The target is a plasmid-derived single-stranded DNA-binding protein from Alphaproteobacteria. The site is a surface formed mostly by beta strands, with adjoining loops and a helix, and the binder is an antibody Fv.

Target sequence: MRSVNRHTLLGHVGNIIPFENVLKVNIATNREWQADGERKSATDWVQVTILDKKQAEWIEEHVGQGDLVYVESRISNSSYERDGERVYATDVIAQLFNLVSKKVA

Starting design: VH: QVQLVQSGAEVKKPGASVKVSCKASGYTGDLAFDHWVRQAPGQGLEWMGRIFLYDDDTKYAPRLQDRVTMTRDTSTSTVYMELSSLRSEDTAVYYCARSDISAIEPMAYWGQGTTVTVSS VL: DVVMTQSPLSLPVTLGQPASISCKSSQSYKERFSDYLLNWFQQRPGQSPRRLIYEASKRSSGVPDRFSGSGSGTDFTLKISRVEAEDVGVYYCMQTVGSLSTFGQGTRLEIK

Co-folded model of the target and the binder:
Amino acid sequence: MRSVNRHTLLGHVGNIIPFENVLKVNIATNREWQADGERKSATDWVQVTILDKKQAEWIEEHVGQGDLVYVESRISNSSYERDGERVYATDVIAQLFNLVSKKVA
Amino acid sequence: QVQLVQSGAEVKKPGASVKVSCKASGYTGDLAFDHWVRQAPGQGLEWMGRIFLYDDDTKYAPRLQDRVTMTRDTSTSTVYMELSSLRSEDTAVYYCARSDISAIEPMAYWGQGTTVTVSS
Amino acid sequence: DVVMTQSPLSLPVTLGQPASISCKSSQSYKERFSDYLLNWFQQRPGQSPRRLIYEASKRSSGVPDRFSGSGSGTDFTLKISRVEAEDVGVYYCMQTVGSLSTFGQGTRLEIK
Repeated sequence: MRSVNRHTLLGHVGNIIPFENVLKVNIATNREWQADGERKSATDWVQVTILDKKQAEWIEEHVGQGDLVYVESRISNSSYERDGERVYATDVIAQLFNLVSKKVA
Repeated sequence: QVQLVQSGAEVKKPGASVKVSCKASGYTGDLAFDHWVRQAPGQGLEWMGRIFLYDDDTKYAPRLQDRVTMTRDTSTSTVYMELSSLRSEDTAVYYCARSDISAIEPMAYWGQGTTVTVSS
Repeated sequence: DVVMTQSPLSLPVTLGQPASISCKSSQSYKERFSDYLLNWFQQRPGQSPRRLIYEASKRSSGVPDRFSGSGSGTDFTLKISRVEAEDVGVYYCMQTVGSLSTFGQGTRLEIK
């Protein structure tokens, strides 16, 4: 393989947005760092698109908010015109989506 | 802006077929659904079916499944809806509408409509 | 098959007064997802339909804030806080379940 287009996540599921047999899955990841002797933190949200019908159906049945998941994806851009301007969208398209652990009840 | 431009009005006899086109501009990519919706005179909207541009998967309203076919030509960015064995009750305005997956925009863009008249 | 039932089917309203349109689904699609799949459309006389609301409560771009959507499960409502002359037309709800989309019958809004 001469090109690499790979994005990986390990994070907790936020909301899952159905769009026909396609899903958008919002995933939270946390990062921490030190600044001026203080511990800082931030949450980065990534929306992952599930295009595979069988994978989407499985996620609908088994994955819920707060579950820990591992995702491998590819990143692709698209664009369209809105109100006379070119708008760009970035798609994070899942290739592997694994449930690592369920949210503790 | 995304624009959907449909083919012109058609007059058909019962038993014939009609093929309506919908050409898209102002959009790149295949993460979209193209839907067809019709409206008989004085009536409400009836969903006919859709085609997924990513993989050409189709789903049709059960009532029309035996008579409707949706296809596309990627080289011209055009989607087609063909309705066969026409009857007088198929007289309607036929709309195409597009859902965009990337922006999460269900049926955000509509064509201007195509009038199909079926008369003996 | 899902049936979407709107009420009222005819809605005469005085200019500047509120209007409310009900939409009820015959089945609840997976409760946690039903709101994401509910849309409202406006069709002005002689025009193509226009999406007003998606995901039950989100306004489309360019839609005035006097329009609002609410509800969940099987019961949804479109409200117009102050009806204007340009609001004349037919309003449709629509829900997609199992890759099949279904419109309500439509509600004709008129100024009396």

Binder residues are marked HC (heavy chain) or LC (light chain), and unmarked residues belong to the target. Numbering is sequential along each chain rather than by an antibody scheme. The site mixes nonpolar side chains, including I17, P18, F19, V22 and L51, with acids such as E20, E60 and D91.

All structures and binding effects described here are computed, and none is an experimental measurement. Each variant is built on and compared with the baseline, the best design so far.

## Variant 1

HC I101 lies against F19 and V22, its backbone hydrogen-bonded to K24. LC Y36 bonds to N15 and covers I17 and P18. What do HC I101W and LC Y36N do?

Result: The variant ranks far worse and is discarded. No reliable binding pose emerges. Tryptophan may be too bulky here, and asparagine offers little nonpolar surface, but their effects cannot be separated.

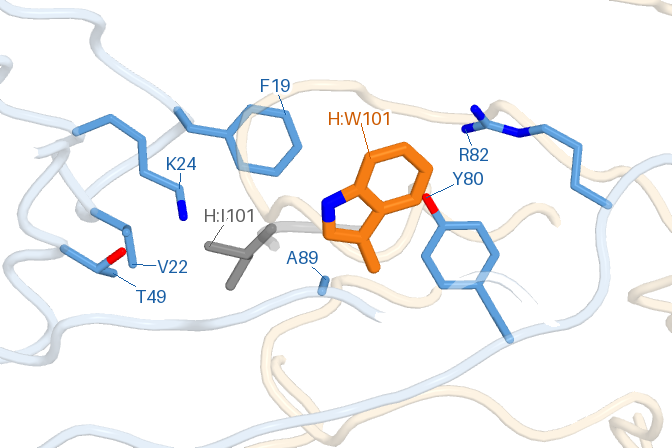
HC I101W is overlaid on the earlier pose near F19, V22 and K24, with the old side chain gray, the new one orange and target residues blue. Dashes in these pictures mark polar contacts in a single prediction; the text follows the consensus of the predictions, so the two can differ.

## Variant 2

LC L37 sits on P18, beside the contacts LC Y36 makes with N15, I17 and P18. How do LC Y36R and LC L37F fare?

Result: The pair is predicted to be deleterious. Phenylalanine reaches P18 and F19, while arginine keeps only P18. The added contact may not repay the loss of N15 and I17.

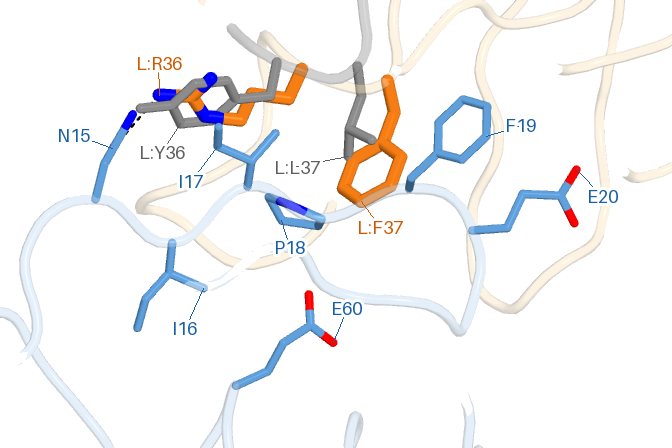
LC Y36R and LC L37F are shown with N15, I17, P18 and F19.

## Variant 3

HC F52 touches V22, while LC Y36 and LC L37 share P18. What follows from HC F52L, LC Y36R and LC L37Y?

Result: The combination is predicted to be neutral, so the baseline stays. Arginine again keeps only P18, the new tyrosine holds P18 and bonds to E60, and leucine merely grazes L51. Gains and losses may roughly cancel.

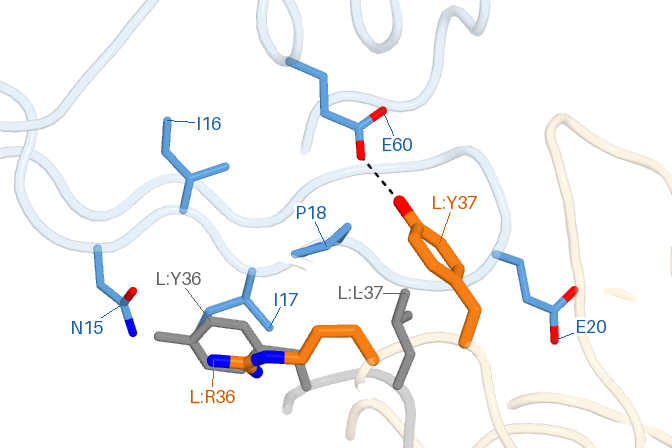
LC Y36R and LC L37Y appear beside I17, P18 and E60.

## Variant 4

HC F33 contacts F19, E20 and V22, and HC F52 also meets V22. What happens with HC F33I and HC F52L?

Result: This variant ranks better and becomes the baseline. Isoleucine retains only E20, and leucine brushes N21. Elsewhere HC L31 gains I93, HC I101 gains L51 and HC S99 bonds to E20, although HC R50 loses its salt bridge to E20. Smaller side chains may let neighboring loops settle closer.

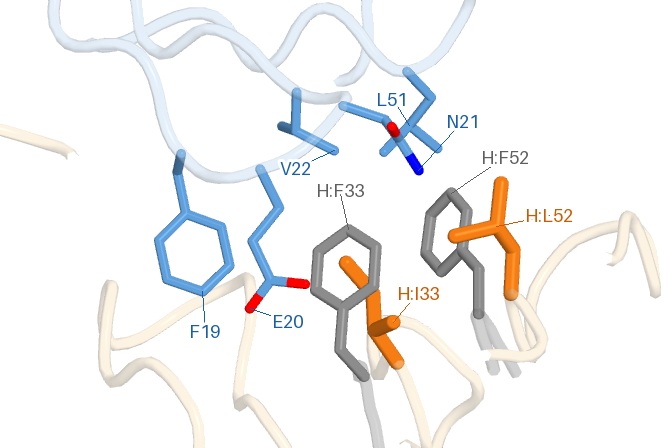
HC F33I and HC F52L are shown with F19, E20, N21 and V22.

## Variant 5

HC D56 has no persistent target contact, and HC D100 in CDR-H3 only grazes F19. How do HC D56G and HC D100L compare?

Result: The calculation favors the pair, and both join the baseline. Glycine makes no steady contact, but leucine rests on Y80. HC Y27 also gains S78, and HC E105 forms a salt bridge with R82. Covering an aromatic ring plausibly helps, as may shedding negative charge near an acidic site.

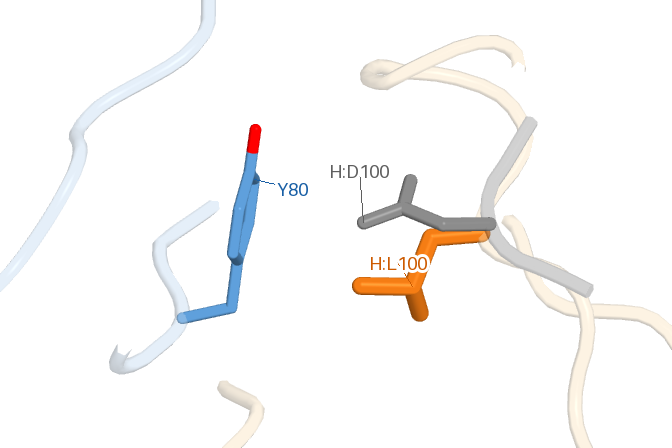
HC D100L is shown beside Y80.

## Variant 6

HC I33 leans on E20, while HC D57 has no steady partner. What is the effect of HC I33N with HC D57W?

Result: A weaker binder is expected. Asparagine bonds to E20 and N21, and tryptophan meets N21 and K53. However, HC L52 and HC Y54 lose N21, and LC T96 loses E20, so the new interactions seem to displace existing ones.

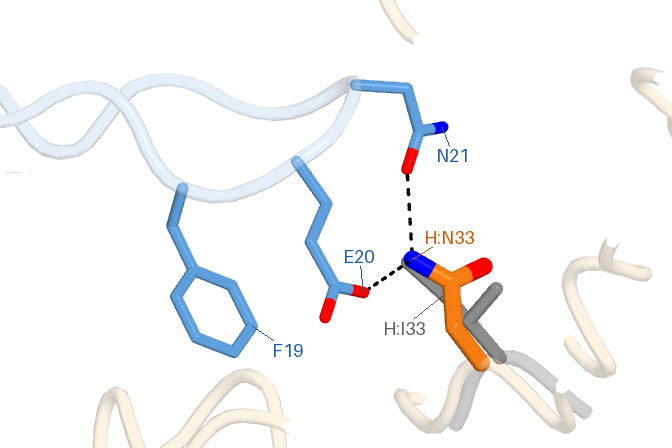
HC I33N appears with F19, E20 and N21.

## Variant 7

HC E105 pairs with R82, LC Y29 bonds to E60, and LC R32 bonds to the backbone of E60 and V63. What do HC E105D, LC Y29F and LC R32E do?

Result: They are expected to reduce affinity. Aspartate preserves the salt bridge, but both LC positions disengage. Losing the tyrosine hydroxyl and placing an acid near E60 are both plausible costs.

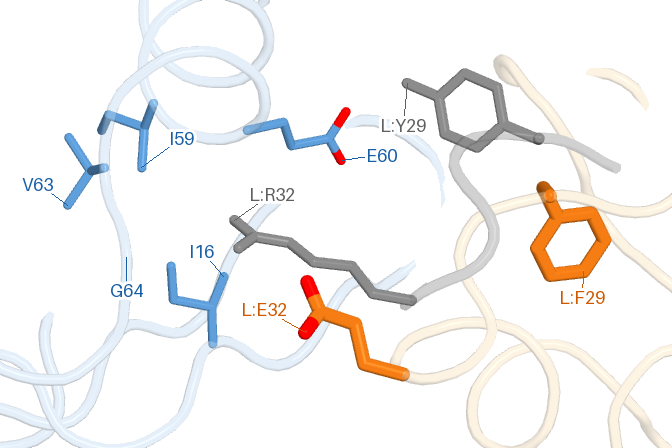
LC R32E and LC Y29F are shown near E60 and V63.

## Variant 8

HC L52 now rests on N21, and HC S102 hydrogen-bonds to S78 and D91. How do HC L52V and HC S102D fare?

Result: The variant ranks worse. Valine scarcely reaches N21. Aspartate keeps the S78 bond but sets a negative charge beside D91, probably turning an attraction into a repulsion.

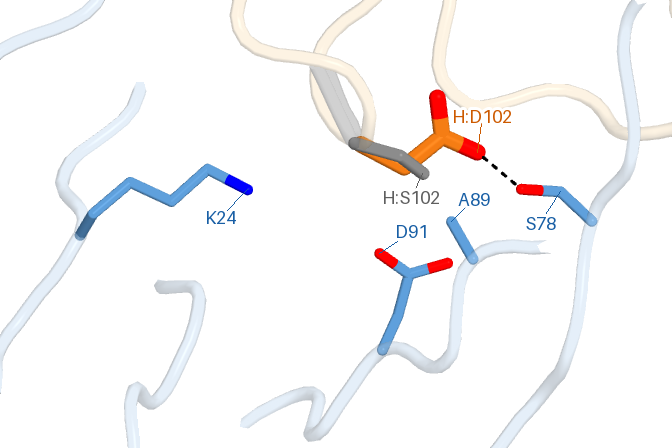
HC S102D is shown with K24, S78 and D91.

## Variant 9

HC I101 contacts F19, V22 and K24, while LC F33 lies across I16, P18 and E60. What comes of HC I101Q and LC F33I?

Result: The calculation strongly disfavors them and gives no dependable pose from which to read contacts. Weakening two nonpolar patches at once is a possible cause.

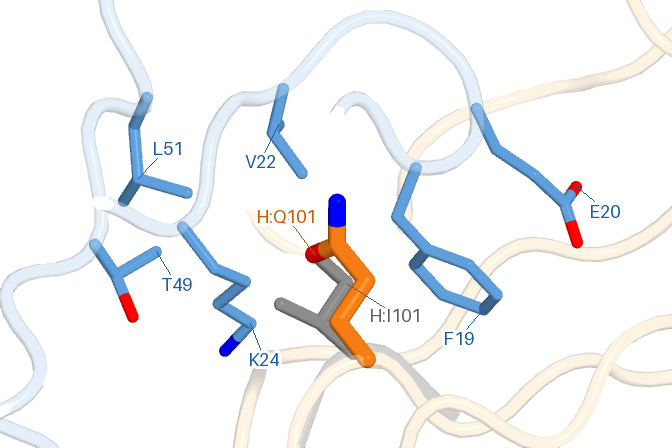
HC I101Q is drawn with F19, V22 and K24.

## Variant 10

HC S102 bonds to S78 and D91, LC Y36 covers I17 and P18, and LC L37 touches P18. What happens with HC S102G, LC Y36F and LC L37F?

Result: The set is predicted to be deleterious. Both phenylalanines preserve the packing, and LC F37 gains E20 as LC T96 loses it. Glycine gives up the serine's hydrogen bonds, a likely contributor.

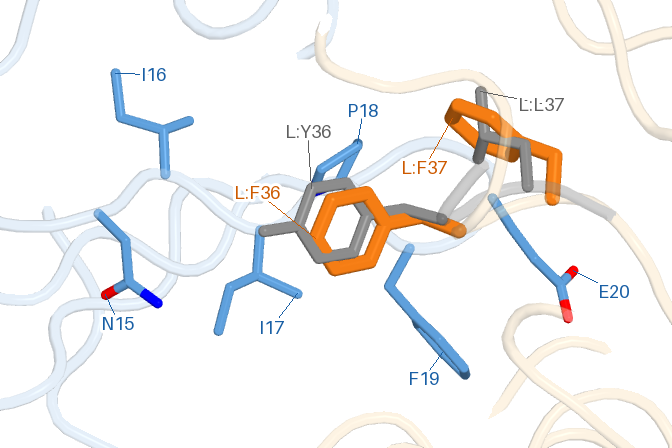
LC Y36F and LC L37F appear with I17, P18 and E20.

## Variant 11

HC Y54 engages N21 and L51, HC I101 meets F19, V22 and K24, and LC K30 touches E60 and pairs with E61. How do HC Y54I, HC I101Q and LC K30H compare?

Result: A much weaker binder is expected. Isoleucine and histidine make only glancing contacts, losing the N21 bond and the E61 salt bridge. Glutamine keeps its position's partners, though burying an amide against nonpolar residues may add to the cost.

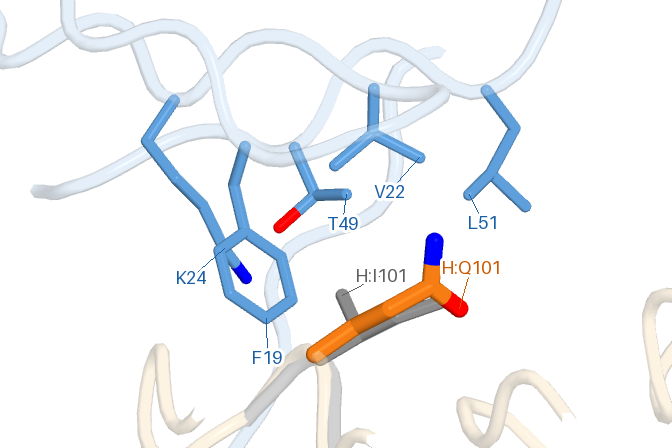
HC I101Q is shown among F19, V22, K24 and L51.

## Variant 12

HC G26 forms a backbone-to-backbone bond with E81, LC Y29 bonds to E60, and LC Y36 covers I17 and P18. What do HC G26D, LC Y29N and LC Y36W do?

Result: The variant is disfavored by the calculation. Aspartate retains the backbone bond but probably repels the E81 side chain. Both LC positions lose contact, suggesting that asparagine is too short and tryptophan fits poorly.

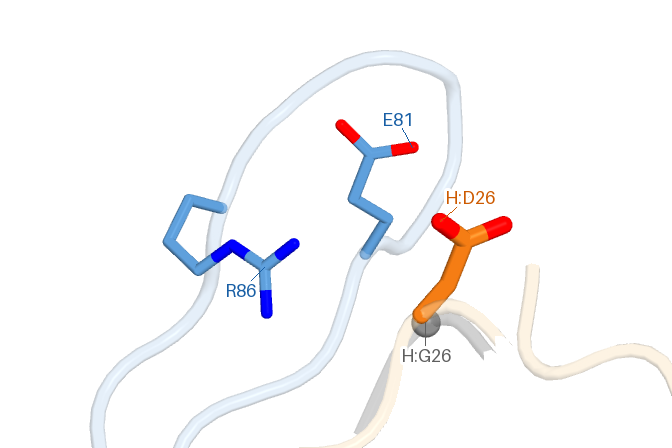
HC G26D is shown with E81 and R86.

## Variant 13

In CDR-H1, HC G26 bonds to E81, HC Y27 touches S78 and Y80, and HC L31 meets L51, D91 and I93. What follows from HC G26N, HC Y27L and HC L31F?

Result: This combination ranks worse. Phenylalanine keeps the same partners, leucine retains only Y80, and the asparagine backbone bonds to R86 instead of E81. HC T28 also loses its backbone bond to S79, so disturbed pairing with the target strand may be responsible.

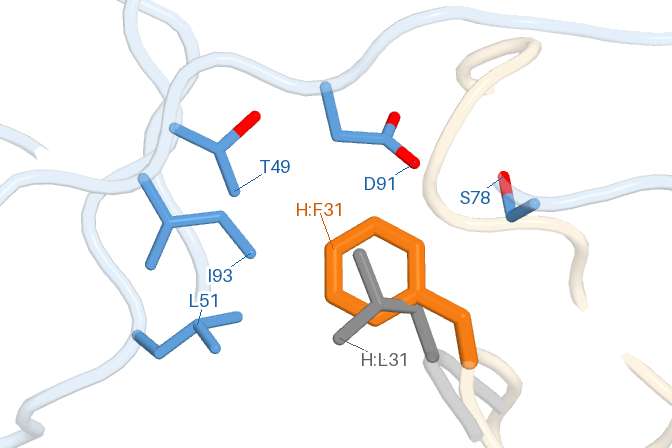
HC L31F appears with L51, D91 and I93.

## Variant 14

HC Y54 bonds to N21 and touches L51, while HC S102 bonds to S78 and D91. How do HC Y54F and HC S102M fare?

Result: Reduced affinity is expected. Phenylalanine contacts V22 and L51, and methionine reaches S78, Y80 and A89. The extra nonpolar contact apparently does not replace the hydrogen bonds lost with the hydroxyl groups.

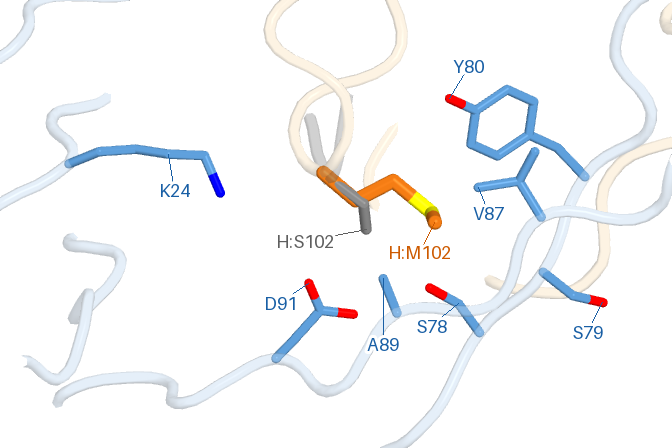
HC S102M is shown with S78, Y80, A89 and D91.

## Variant 15

HC L31 nestles against L51, D91 and I93, and HC L100 against Y80. What is the effect of HC L31V and HC L100V?

Result: The pair is predicted to be strongly deleterious. HC V100 still meets Y80, but HC V31 hardly reaches its partners, and HC S102 loses its D91 bond. Valine is probably too short at HC position 31, although that change is not tested alone.

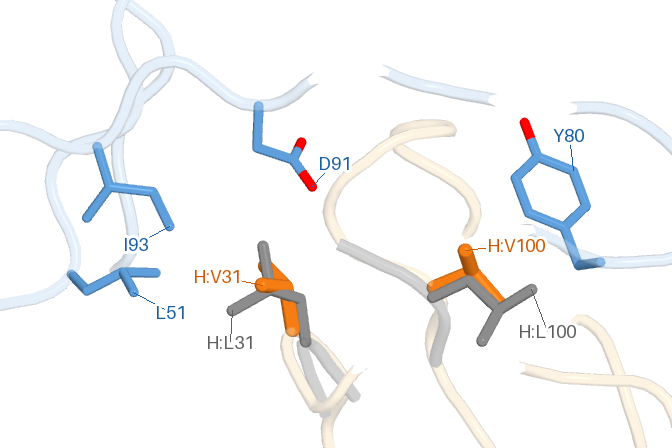
HC L31V and HC L100V are drawn with L51, Y80, D91 and I93.

## Variant 16

HC R50 brushes N21, LC R32 bonds to the backbone of E60 and V63, and LC Y36 covers I17 and P18. What happens with HC R50H, LC R32G and LC Y36D?

Result: The calculation disfavors this variant. Histidine only skims N21 and K53, and neither new LC residue holds a contact. Uncovering I17 and P18 is a plausible cost.

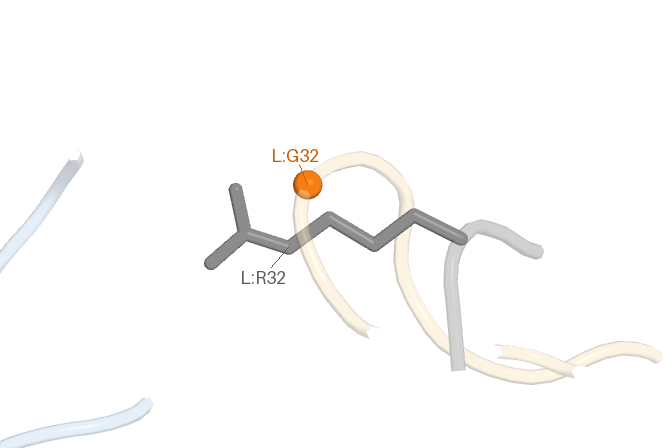
LC R32G is shown with the old binder overlaid on the new pose and no target residue near enough to draw.

## Variant 17

HC I104 rests on F19 and K24, LC E31 has no steady partner, and LC R32 bonds to the backbone of E60 and V63. How do HC I104G, LC E31K and LC R32K compare?

Result: Together they are expected to enhance affinity, and all are kept. The contacts do not explain this: glycine only grazes F19 and K24, and neither lysine has a lasting partner. Replacing an acid with a base may improve longer-range attraction to E60 and E61.

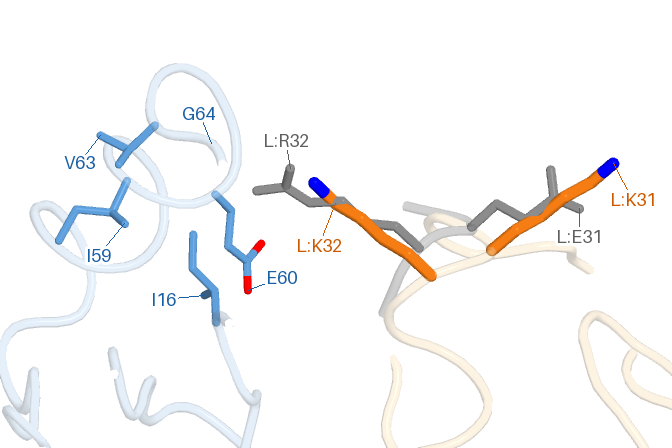
LC R32K and LC E31K are shown near E60 and V63.

## The final design and its interface

Variant 17 is the overall best and ranks far better than the start. It carries HC F33I, HC F52L, HC D56G, HC D100L, HC I104G, LC E31K and LC R32K, and its interface is predicted with confidence.

Final design: VH: QVQLVQSGAEVKKPGASVKVSCKASGYTGDLAIDHWVRQAPGQGLEWMGRILLYDGDTKYAPRLQDRVTMTRDTSTSTVYMELSSLRSEDTAVYYCARSLISAGEPMAYWGQGTTVTVSS VL: DVVMTQSPLSLPVTLGQPASISCKSSQSYKKKFSDYLLNWFQQRPGQSPRRLIYEASKRSSGVPDRFSGSGSGTDFTLKISRVEAEDVGVYYCMQTVGSLSTFGQGTRLEIK

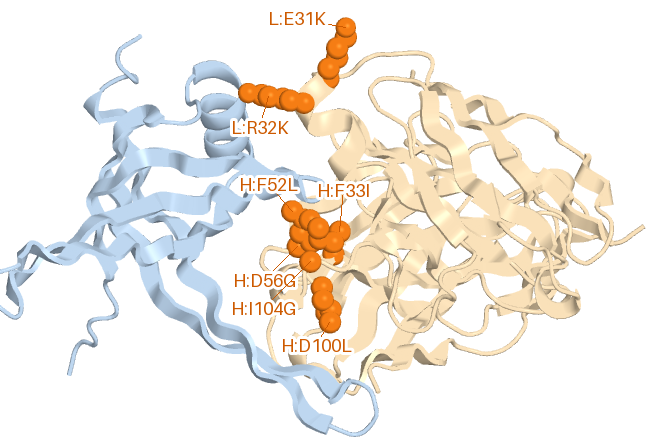
The final complex shows the target in pale blue, the binder in pale orange and side chains that differ from the start as orange spheres.

The predictions favor closely fitted nonpolar side chains: HC L31 against L51 and I93, HC I101 against F19 and V22, HC L100 on Y80, and the aromatic LC F33 and LC Y36 around P18. At HC positions 33 and 52, isoleucine and leucine together are preferred to phenylalanines.

Around this packing, the calculations favor hydroxyl groups at HC S102 for S78 and D91, HC Y54 for N21, and LC Y29 for E60. They also favor keeping the backbone pairing of HC G26 and HC T28 with E81 and S79, and the complementary charges of HC E105 near R82 and LC K30 near E60.

Disfavored variants put acids beside D91, E81 or E60, shorten HC L31, make HC I101 bulky or polar, or trade hydroxyl bonds for extra packing. Because every variant combines changes, these preferences for individual positions remain inferences.